Interviewer: What is the target?

Designer: A carboxypeptidase regulatory-like domain-containing protein from Burkholderiales, possibly just one domain of it. The binder is a 69-residue minibinder.

Interviewer: Here is the target sequence: MRTSVFLTSLLLSGVIVAGGAQAQLPPAQTSNGIEYVTGGFGQEESSAFKQARSSYALALMFAVNAPGSASSPYAGDVQVQLRNAQGDMVLDATSTGPYFLANPAPGSYELAVTHEGETQSKDVTITAGKTAEMKFTWKRSASGPD

And the starting binder: SKEEVAEFIREKLDPIYGVDDVLFDPENDGIIIETKQGGVYFISLDQLKEINPEAYDYLMKYWDEIKAQ

Here is the predicted structure of the unmutated complex.
């Protein structure tokens, strides 16, 4: 049976900002049944991601090379791929912001993250009740190292 | 302290980027800034020297200690 995307229904319940003006996370998405959320645009949303990290099994932060002298908006998707110990791709998603949170099942995985054609890979172990926090940095040289 | 170094750099870079926080990234020979607009940017030591020599000079006084954490 084909998986239908019926709608990005906005939540039925009204937004309840209780105390402290906590920004909500963007709507969750799924990849092969694994829930994930990405974003972190603006101070309020980035704070929401930092506060929510401990509620997820996998928490990633992506640092891209800064412009030399002028501010610019964050621009750069990161492809996030997670393979289980059997080599199956269990998560294949685009991170559209600097923060990526996901809930893969406990187990051993290979995480591959790609930004502007440069892939970094790392083994990650997901343990019940713990968050695997990881940071990836792209240092970009003028030509890109090989 | 590392906190004092981070705050000094934050203050110096704030007029340029609107900096909320500074993290050290010794494995990549640089720092990470988190901006009020939600950006997360890596700045190498070489870039920092070009952007703000004063912040660079201050960081380098403590860089070996920061790397040894």
């Amino acid at each position: 049976m084909r998986t239908s995307v019926f709608l990005t229904s906005l939540l039925l319940s009204g937004v309840i900002v209780a105390g402290g003006a906590q920004a909500q996370l963007p709507p969750a998405q799924t990849s092969n049944g694994i829930e994930y959320v990405t974003g972190g645009f603006g101070q309020e949303e980035s704070s929401a991601f930092k506060q929510a990290r401990s509620s997820y099994a996998l928490a990633l932060m992506f640092a891209v090379n800064a412009p030399g002298s002028a501010s610019s908006p964050y621009a750069g998707d990161v492809q996030v791929q997670l393979r289980n110990a059997q080599g199956d791709m269990v998560l294949d998603a685009t991170s559209t912001g600097p923060y990526f949170l996901a809930n893969p099942a406990p187990g051993s995985y290979e995480l591959a993250v790609t930004h502007e054609g440069e892939t970094q890979s790392k083994d990650v172990t997901i343990t019940a009740g713990k968050t695997a926090e990881m940071k990836f940095t792209w240092k970009r040289s003028a030509s890109g190292p090989d | 302290s590392k906190e004092e170094v981070a705050e000094f750099i934050r203050e110096k870079l704030d007029p340029i980027y609107g900096v909320d926080d500074v993290l050290f990234d010794p494995e990549n020979d640089g720092i990470i800034i988190e901006t009020k607009q939600g950006g997360v940017y890596f700045i190498s030591l070489d870039q920092l020297k070009e952007i703000n020599p004063e912040a660079y000079d201050y960081l380098m006084k403590y860089w070996d200690e920061i790397k040894a954490q």

Where do they meet?

Designer: The binder's third strand pairs with the target's backbone at Val64 and Ala66. Nearby on the target are the Pro67 loop, Met61, Tyr99, Lys135 and a helix bearing Lys50 and Arg53. All structures and binding changes here are computed, with nothing measured in a lab.

Interviewer: Each swap is made in the incumbent, the best binder so far. Is it true that Tyr17 to Leu leaves binding unaffected?

Designer: Essentially, the prediction says, so the starting design stays. Tyr17, in the first helix, hydrogen-bonds to the backbone of target Pro67, while leucine makes no lasting contact. Salt bridges rearrange elsewhere, perhaps compensating.

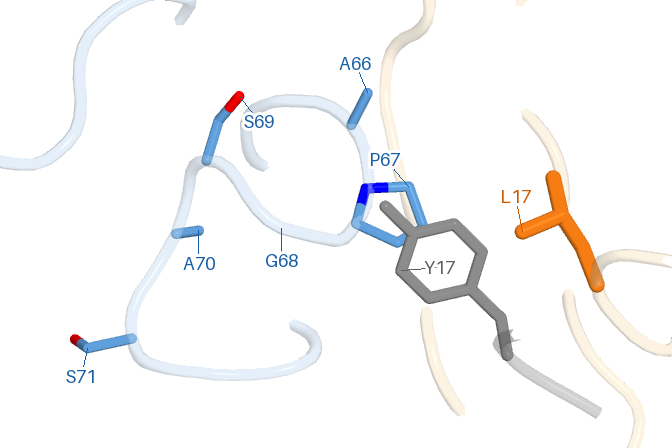
Tyr17 to Leu near target Ala66 through Ser71, with the old side chain gray, the new one orange and target residues blue. Only one of the repeated predictions is pictured each time, with dashes for its possible hydrogen bonds; the description keeps to bonds found in a majority of the models.

Interviewer: Which binds more tightly, the Ile16 to Tyr mutant or the incumbent?

Designer: They look equivalent in the model, so the swap is dropped. Isoleucine grazes target Ser69 and Ser71, and tyrosine grazes Ala70. This helix position seems peripheral.

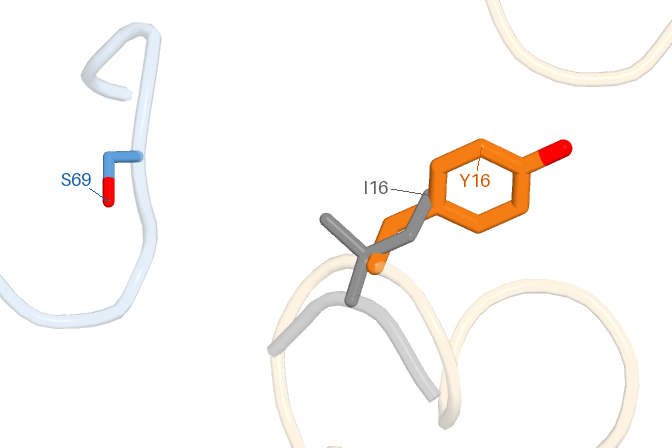
Ile16 to Tyr near target Ser69.

Interviewer: Does Gly38 to Thr enhance affinity?

Designer: Yes, predicted affinity rises, and this becomes the incumbent. Both loop residues only brush target Gly40 through Gly42, though threonine trades a light touch on Pro98 for one on Tyr74. Binder Phe42 also gains packing on target Ala63. Threonine may stiffen the loop, but the contacts don't settle that.

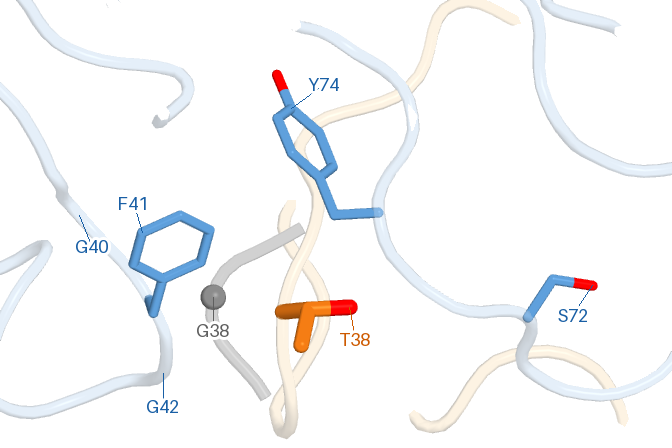
Gly38 to Thr beside target Gly40, Phe41, Gly42, Ser72 and Tyr74.

Interviewer: Does Phe42 to Leu improve binding, or is it a liability?

Designer: It's a predicted liability, and is discarded. Leucine keeps the third strand's backbone bonds and its packing on target Thr137 and Lys139, but loses Ala63. The shorter, branched side chain may fill this space less well.

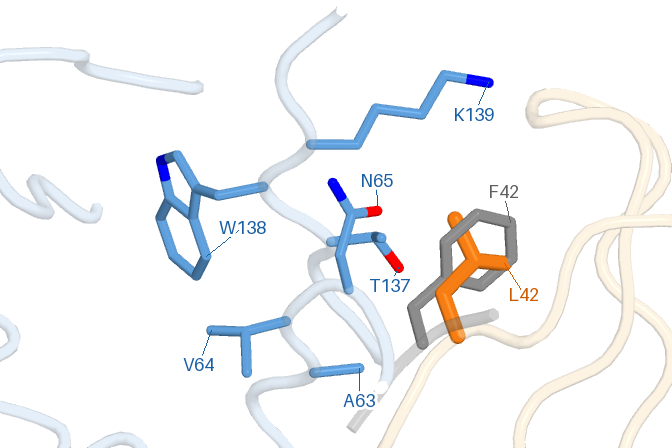
Phe42 to Leu among target Ala63, Val64, Asn65, Thr137 and Lys139.

Interviewer: What would you expect from Gln37 to Asn?

Designer: Expect roughly unchanged binding, so the incumbent stays. Either loop amide only skims target Gly42, leaving little to lose by shortening it.

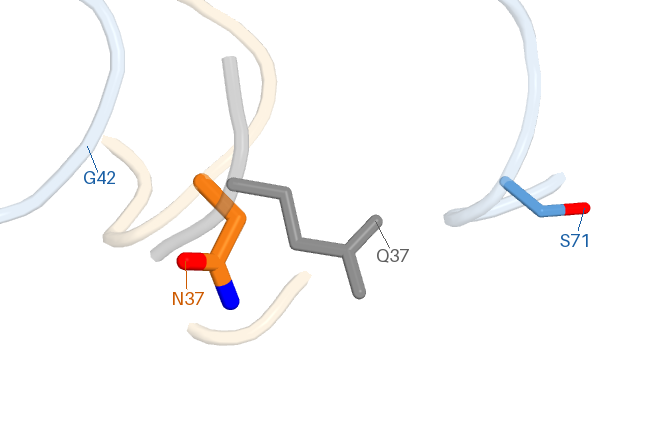
Gln37 to Asn near target Gly42 and Ser71.

Interviewer: Is binding better or worse after Leu23 to Ile?

Designer: It should be similar, by the model, and leucine stays. On the first strand, leucine rests against target Met61. Isoleucine loses that contact, which apparently contributes little.

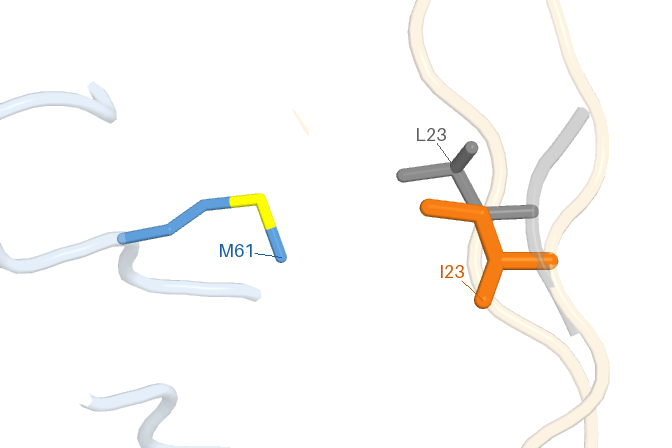
Leu23 to Ile near target Met61.

Interviewer: Would Glu34 to Asp leave binding unaffected?

Designer: Yes, as modelled, and it isn't carried forward. This second-strand acid keeps its salt bridge to target Lys50 and hydrogen bond to Tyr99, and adds a bond to Ser46. The shorter carboxylate still reaches its partners.

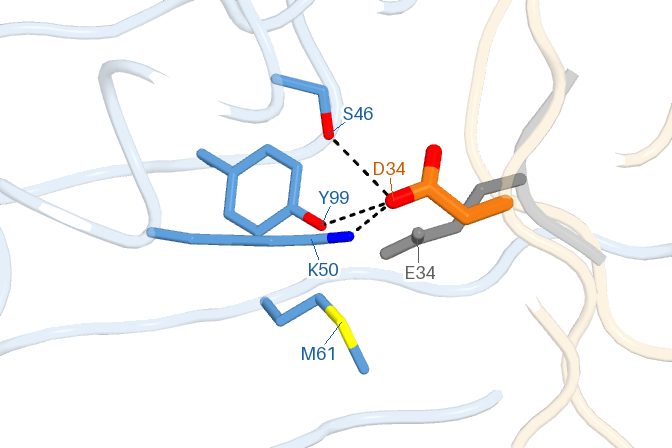
Glu34 to Asp among target Ser46, Lys50, Met61 and Tyr99.

Interviewer: Compare the Gln37 to Lys mutant with the incumbent. Which is tighter?

Designer: The mutant is predicted tighter and takes over. Like glutamine, lysine only brushes target Gly42. However, binder Thr38 gains a backbone hydrogen bond with that glycine, and binder Asn28 gains one to target Lys139. The benefit may be indirect, through how the loops sit.

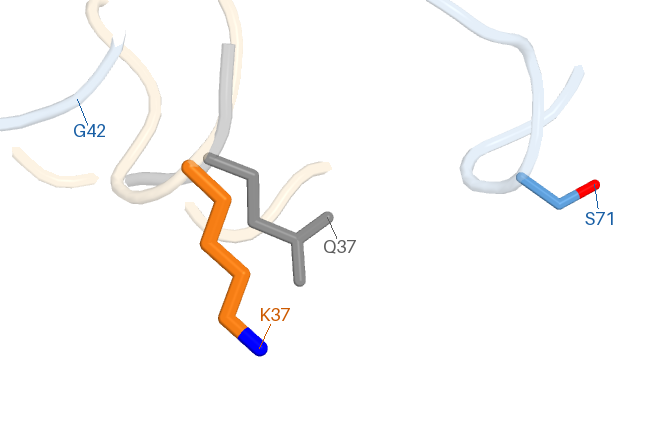
Gln37 to Lys near target Gly42 and Ser71.

Interviewer: Does Leu23 to Phe show enhanced affinity?

Designer: Yes, computed affinity improves, making it the incumbent. Leucine has no stable contact in this background, whereas phenylalanine lies against target Met61 and Lys135, whose long side chains offer a ring nonpolar surface. The binder also shifts: its Asp20 and Glu27 form salt bridges with target Lys50 and Lys122, while its Asp25 releases Lys135. Both packing and repositioning could contribute.

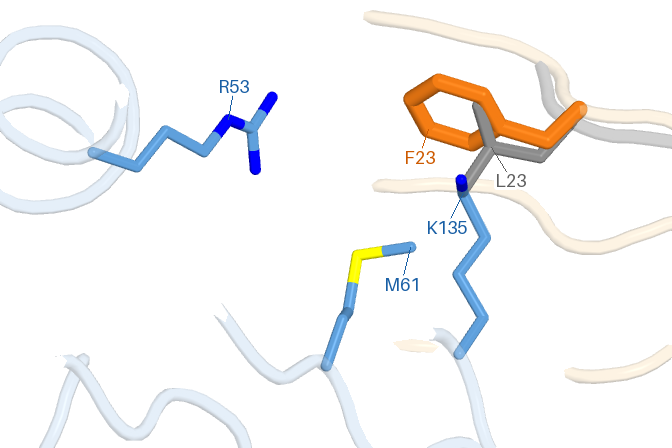
Leu23 to Phe near target Arg53, Met61 and Lys135, with the old binder overlaid on the new pose.

Interviewer: Is Tyr41 to Val a help or a liability?

Designer: A severe liability in the prediction, so tyrosine stays. From the third strand, its ring covers target Val64, Ala66, Pro67 and Pro73. Valine merely grazes Ala63 and Val64, and binder Tyr17 loses its packing too. Valine is probably too small for this nonpolar patch.

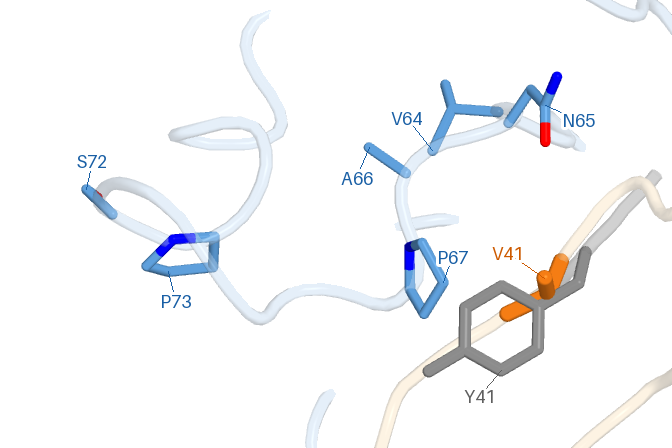
Tyr41 to Val beside target Val64 through Pro67, Ser72 and Pro73.

Interviewer: What should we expect from Thr35 to Leu?

Designer: Weaker binding is expected, so it's set aside. This second-strand position keeps its backbone bond to target Lys50, but binder Tyr17 comes off target Ala66 and Pro67, and binder Thr38 off Pro98. The cost appears indirect, perhaps from leucine crowding its neighbours.

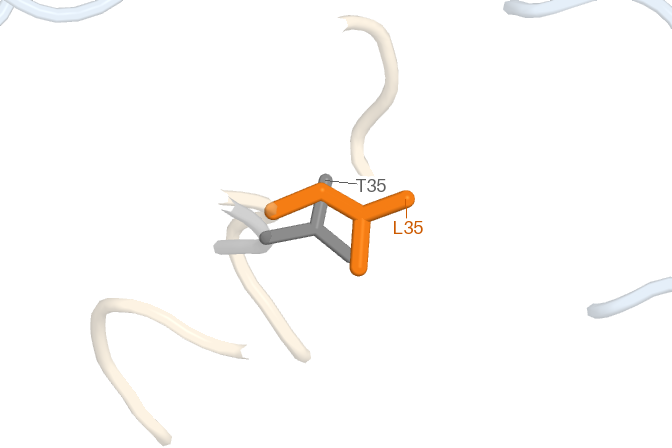
Thr35 to Leu, with no target residue close enough to draw.

Interviewer: Better or worse after Glu34 to Ile?

Designer: Much worse, the model predicts, and glutamate stays. It now forms a salt bridge with target Arg53, hydrogen-bonds to Tyr99 and packs against Lys50, Met61 and Tyr99. Isoleucine makes only glancing contacts, the binder shifts, and its Phe23 loses its packing. Since aspartate was tolerated earlier, the carboxylate probably matters more than length.

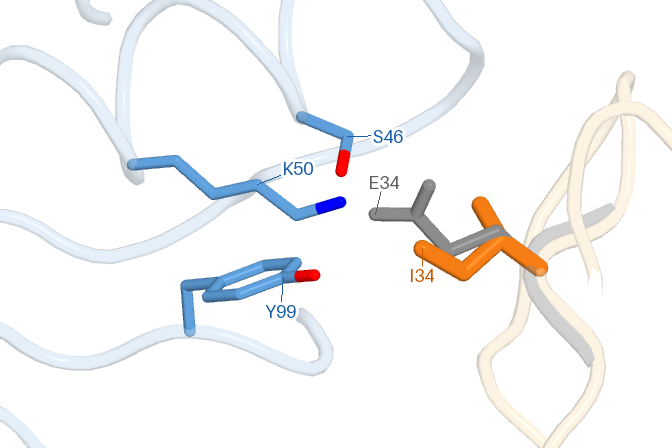
Glu34 to Ile near target Ser46, Lys50 and Tyr99, with the old binder overlaid on the new pose.

Interviewer: Is it true that Tyr17 to Leu leaves the present incumbent's binding unaffected?

Designer: No, predicted binding drops sharply, and the swap is rejected. Tyr17 now stacks against target Ala66 and Pro67, which leucine fails to hold. The same swap was neutral at the start, so the ring seems to matter more in the current pose.

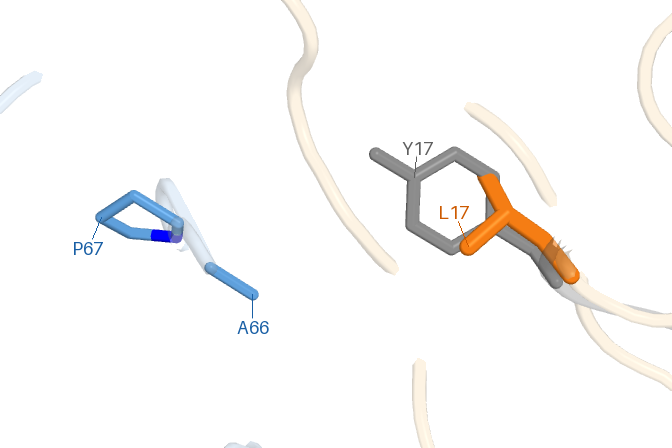
Tyr17 to Leu beside target Ala66 and Pro67.

Interviewer: Which binds more tightly, Phe42 to Gln or the incumbent?

Designer: The incumbent, by a wide predicted margin. Glutamine keeps the strand pairing and touches target Thr137, even adding a hydrogen bond to Asn65, but loses Lys139. That bond probably cannot repay replacing a hydrophobic ring with a polar amide.

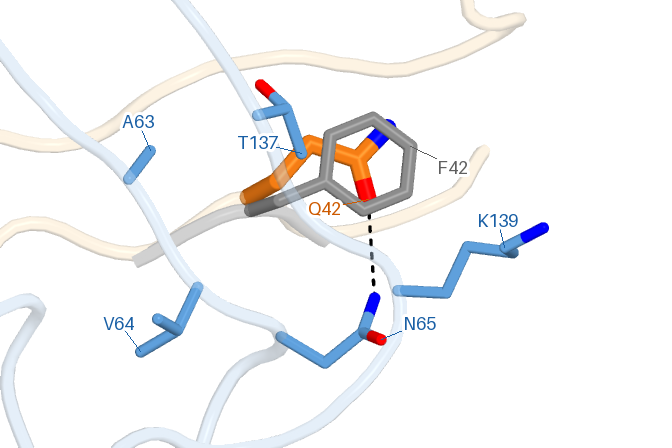
Phe42 to Gln among target Ala63, Val64, Asn65, Thr137 and Lys139.

Interviewer: Does Phe23 to Val enhance affinity?

Designer: No, modelled affinity falls, so phenylalanine stays. Valine holds neither target Met61 nor Lys135, and the salt bridges from binder Asp20 and Glu27 disappear. Being hydrophobic seems insufficient without the reach.

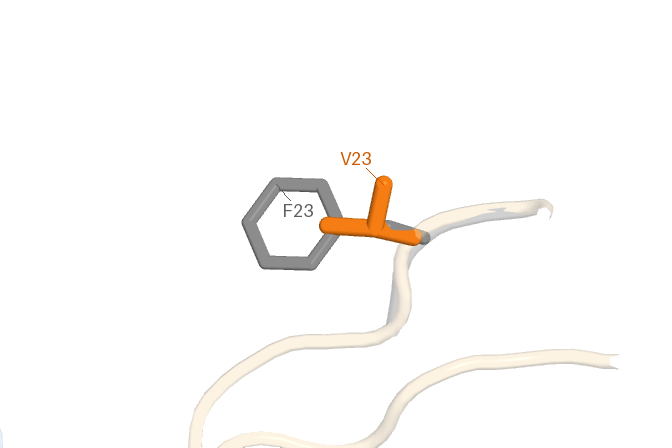
Phe23 to Val, with the old binder overlaid on the new pose and no target residue close enough to draw.

Interviewer: Does Tyr17 to Arg improve binding or harm it?

Designer: It does substantial harm in the model, and is dropped. Arginine only skims target Ala66 and Pro67, and binder Ile43 loses Ala66 as well. A flexible, charged chain is presumably a poor substitute for a flat ring against proline.

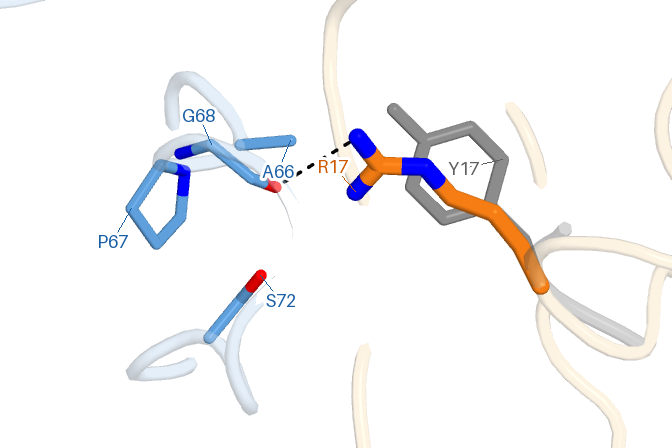
Tyr17 to Arg near target Ala66, Pro67, Gly68 and Ser72.

Interviewer: What would you expect from Phe42 to Met?

Designer: Expect about the same binding, so the incumbent stands. Methionine keeps the backbone bonds and packing on target Thr137, though not Lys139. Leucine kept Lys139 and fared worse in an earlier background, so these contacts don't explain the difference. A flexible nonpolar chain may simply fit better than a branched one.

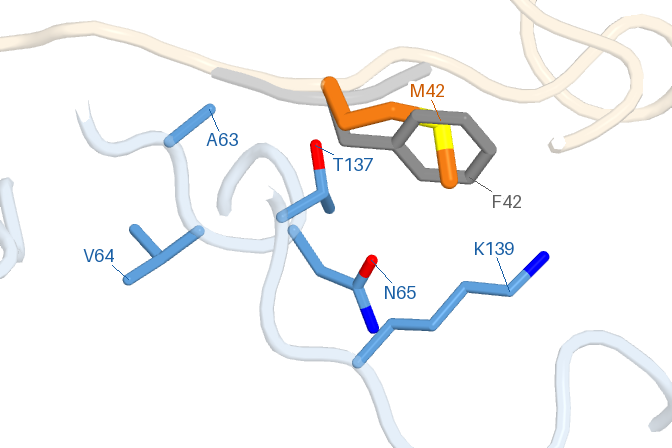
Phe42 to Met among target Ala63, Val64, Asn65, Thr137 and Lys139.

Interviewer: Would binding be better or worse after Phe23 to Asn?

Designer: Worse, as predicted, so it isn't kept. Asparagine loses target Met61 and Lys135, and binder Glu34 trades Arg53 for Lys50 as its salt-bridge partner. As with valine, the side chain is probably too short.

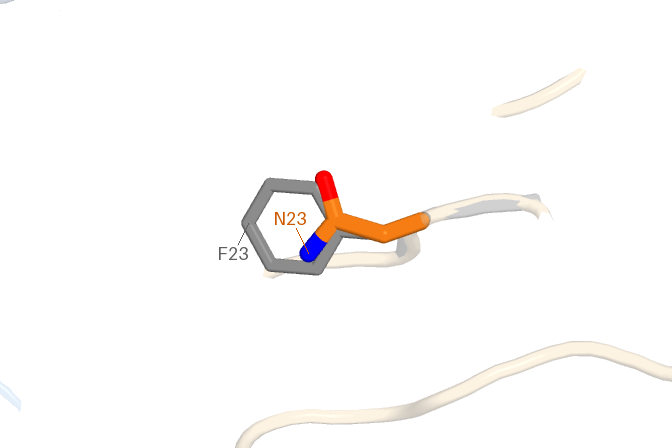
Phe23 to Asn, with the old binder overlaid on the new pose and no target residue close enough to draw.

Interviewer: Is binding unaffected by Asp21 to Phe?

Designer: No, computed binding falls steeply, and aspartate stays. On the first strand it only brushes target Arg53, and phenylalanine finds no lasting contact. Yet the binder shifts, undoing its Phe23 packing and Asp20 salt bridge. Losing the charge or adding bulk could be responsible.

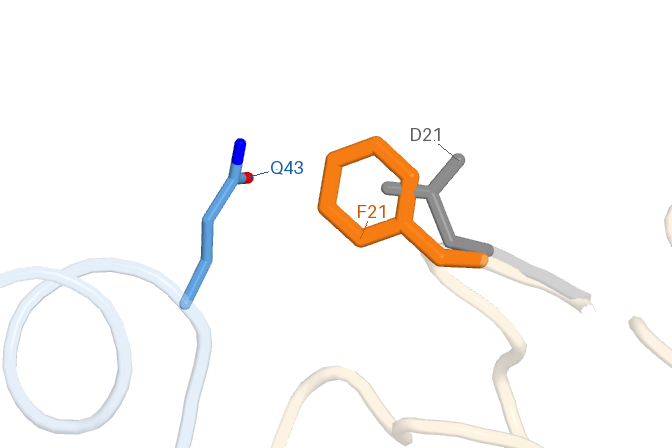
Asp21 to Phe near target Gln43, with the old binder overlaid on the new pose.

Interviewer: Which design comes out best overall?

Designer: The one carrying Gly38 to Thr, Gln37 to Lys and Leu23 to Phe. It is predicted to bind far better than the start, with a confidently modelled interface.

Its sequence is: SKEEVAEFIREKLDPIYGVDDVFFDPENDGIIIETKKTGVYFISLDQLKEINPEAYDYLMKYWDEIKAQ

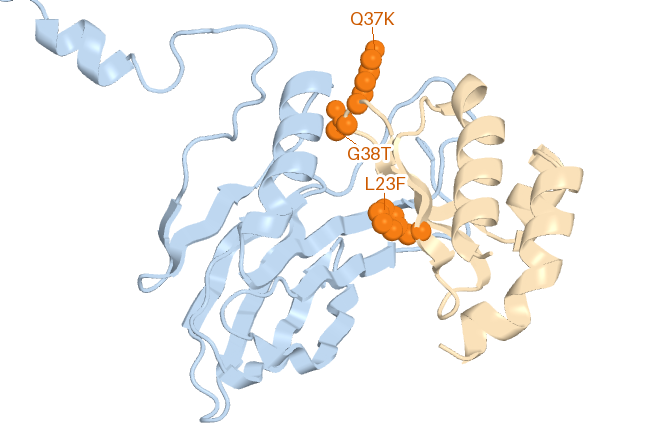
The whole final complex, with the target pale blue, the binder pale orange and the changed side chains as orange spheres.

Interviewer: So what does this target want from a binder?

Designer: The predictions favor a strand paired with target Val64 and Ala66, surrounded by large nonpolar side chains. That means binder Tyr41 and Tyr17 around target Pro67, phenylalanine or methionine at binder position 42 against Thr137, and Phe23 reaching Met61 and Lys135. Binder Val40 and Ile32 also pack here, though neither is varied.

They also favor an acid at binder position 34, facing target Lys50, Arg53 and Tyr99, and Lys37 and Thr38 in the adjoining binder loop. They disfavor small or polar replacements for the rings, a hydrophobic residue at 34, and added nonpolar bulk at 21 or 35, where even a side chain with little direct contact can unsettle the interface.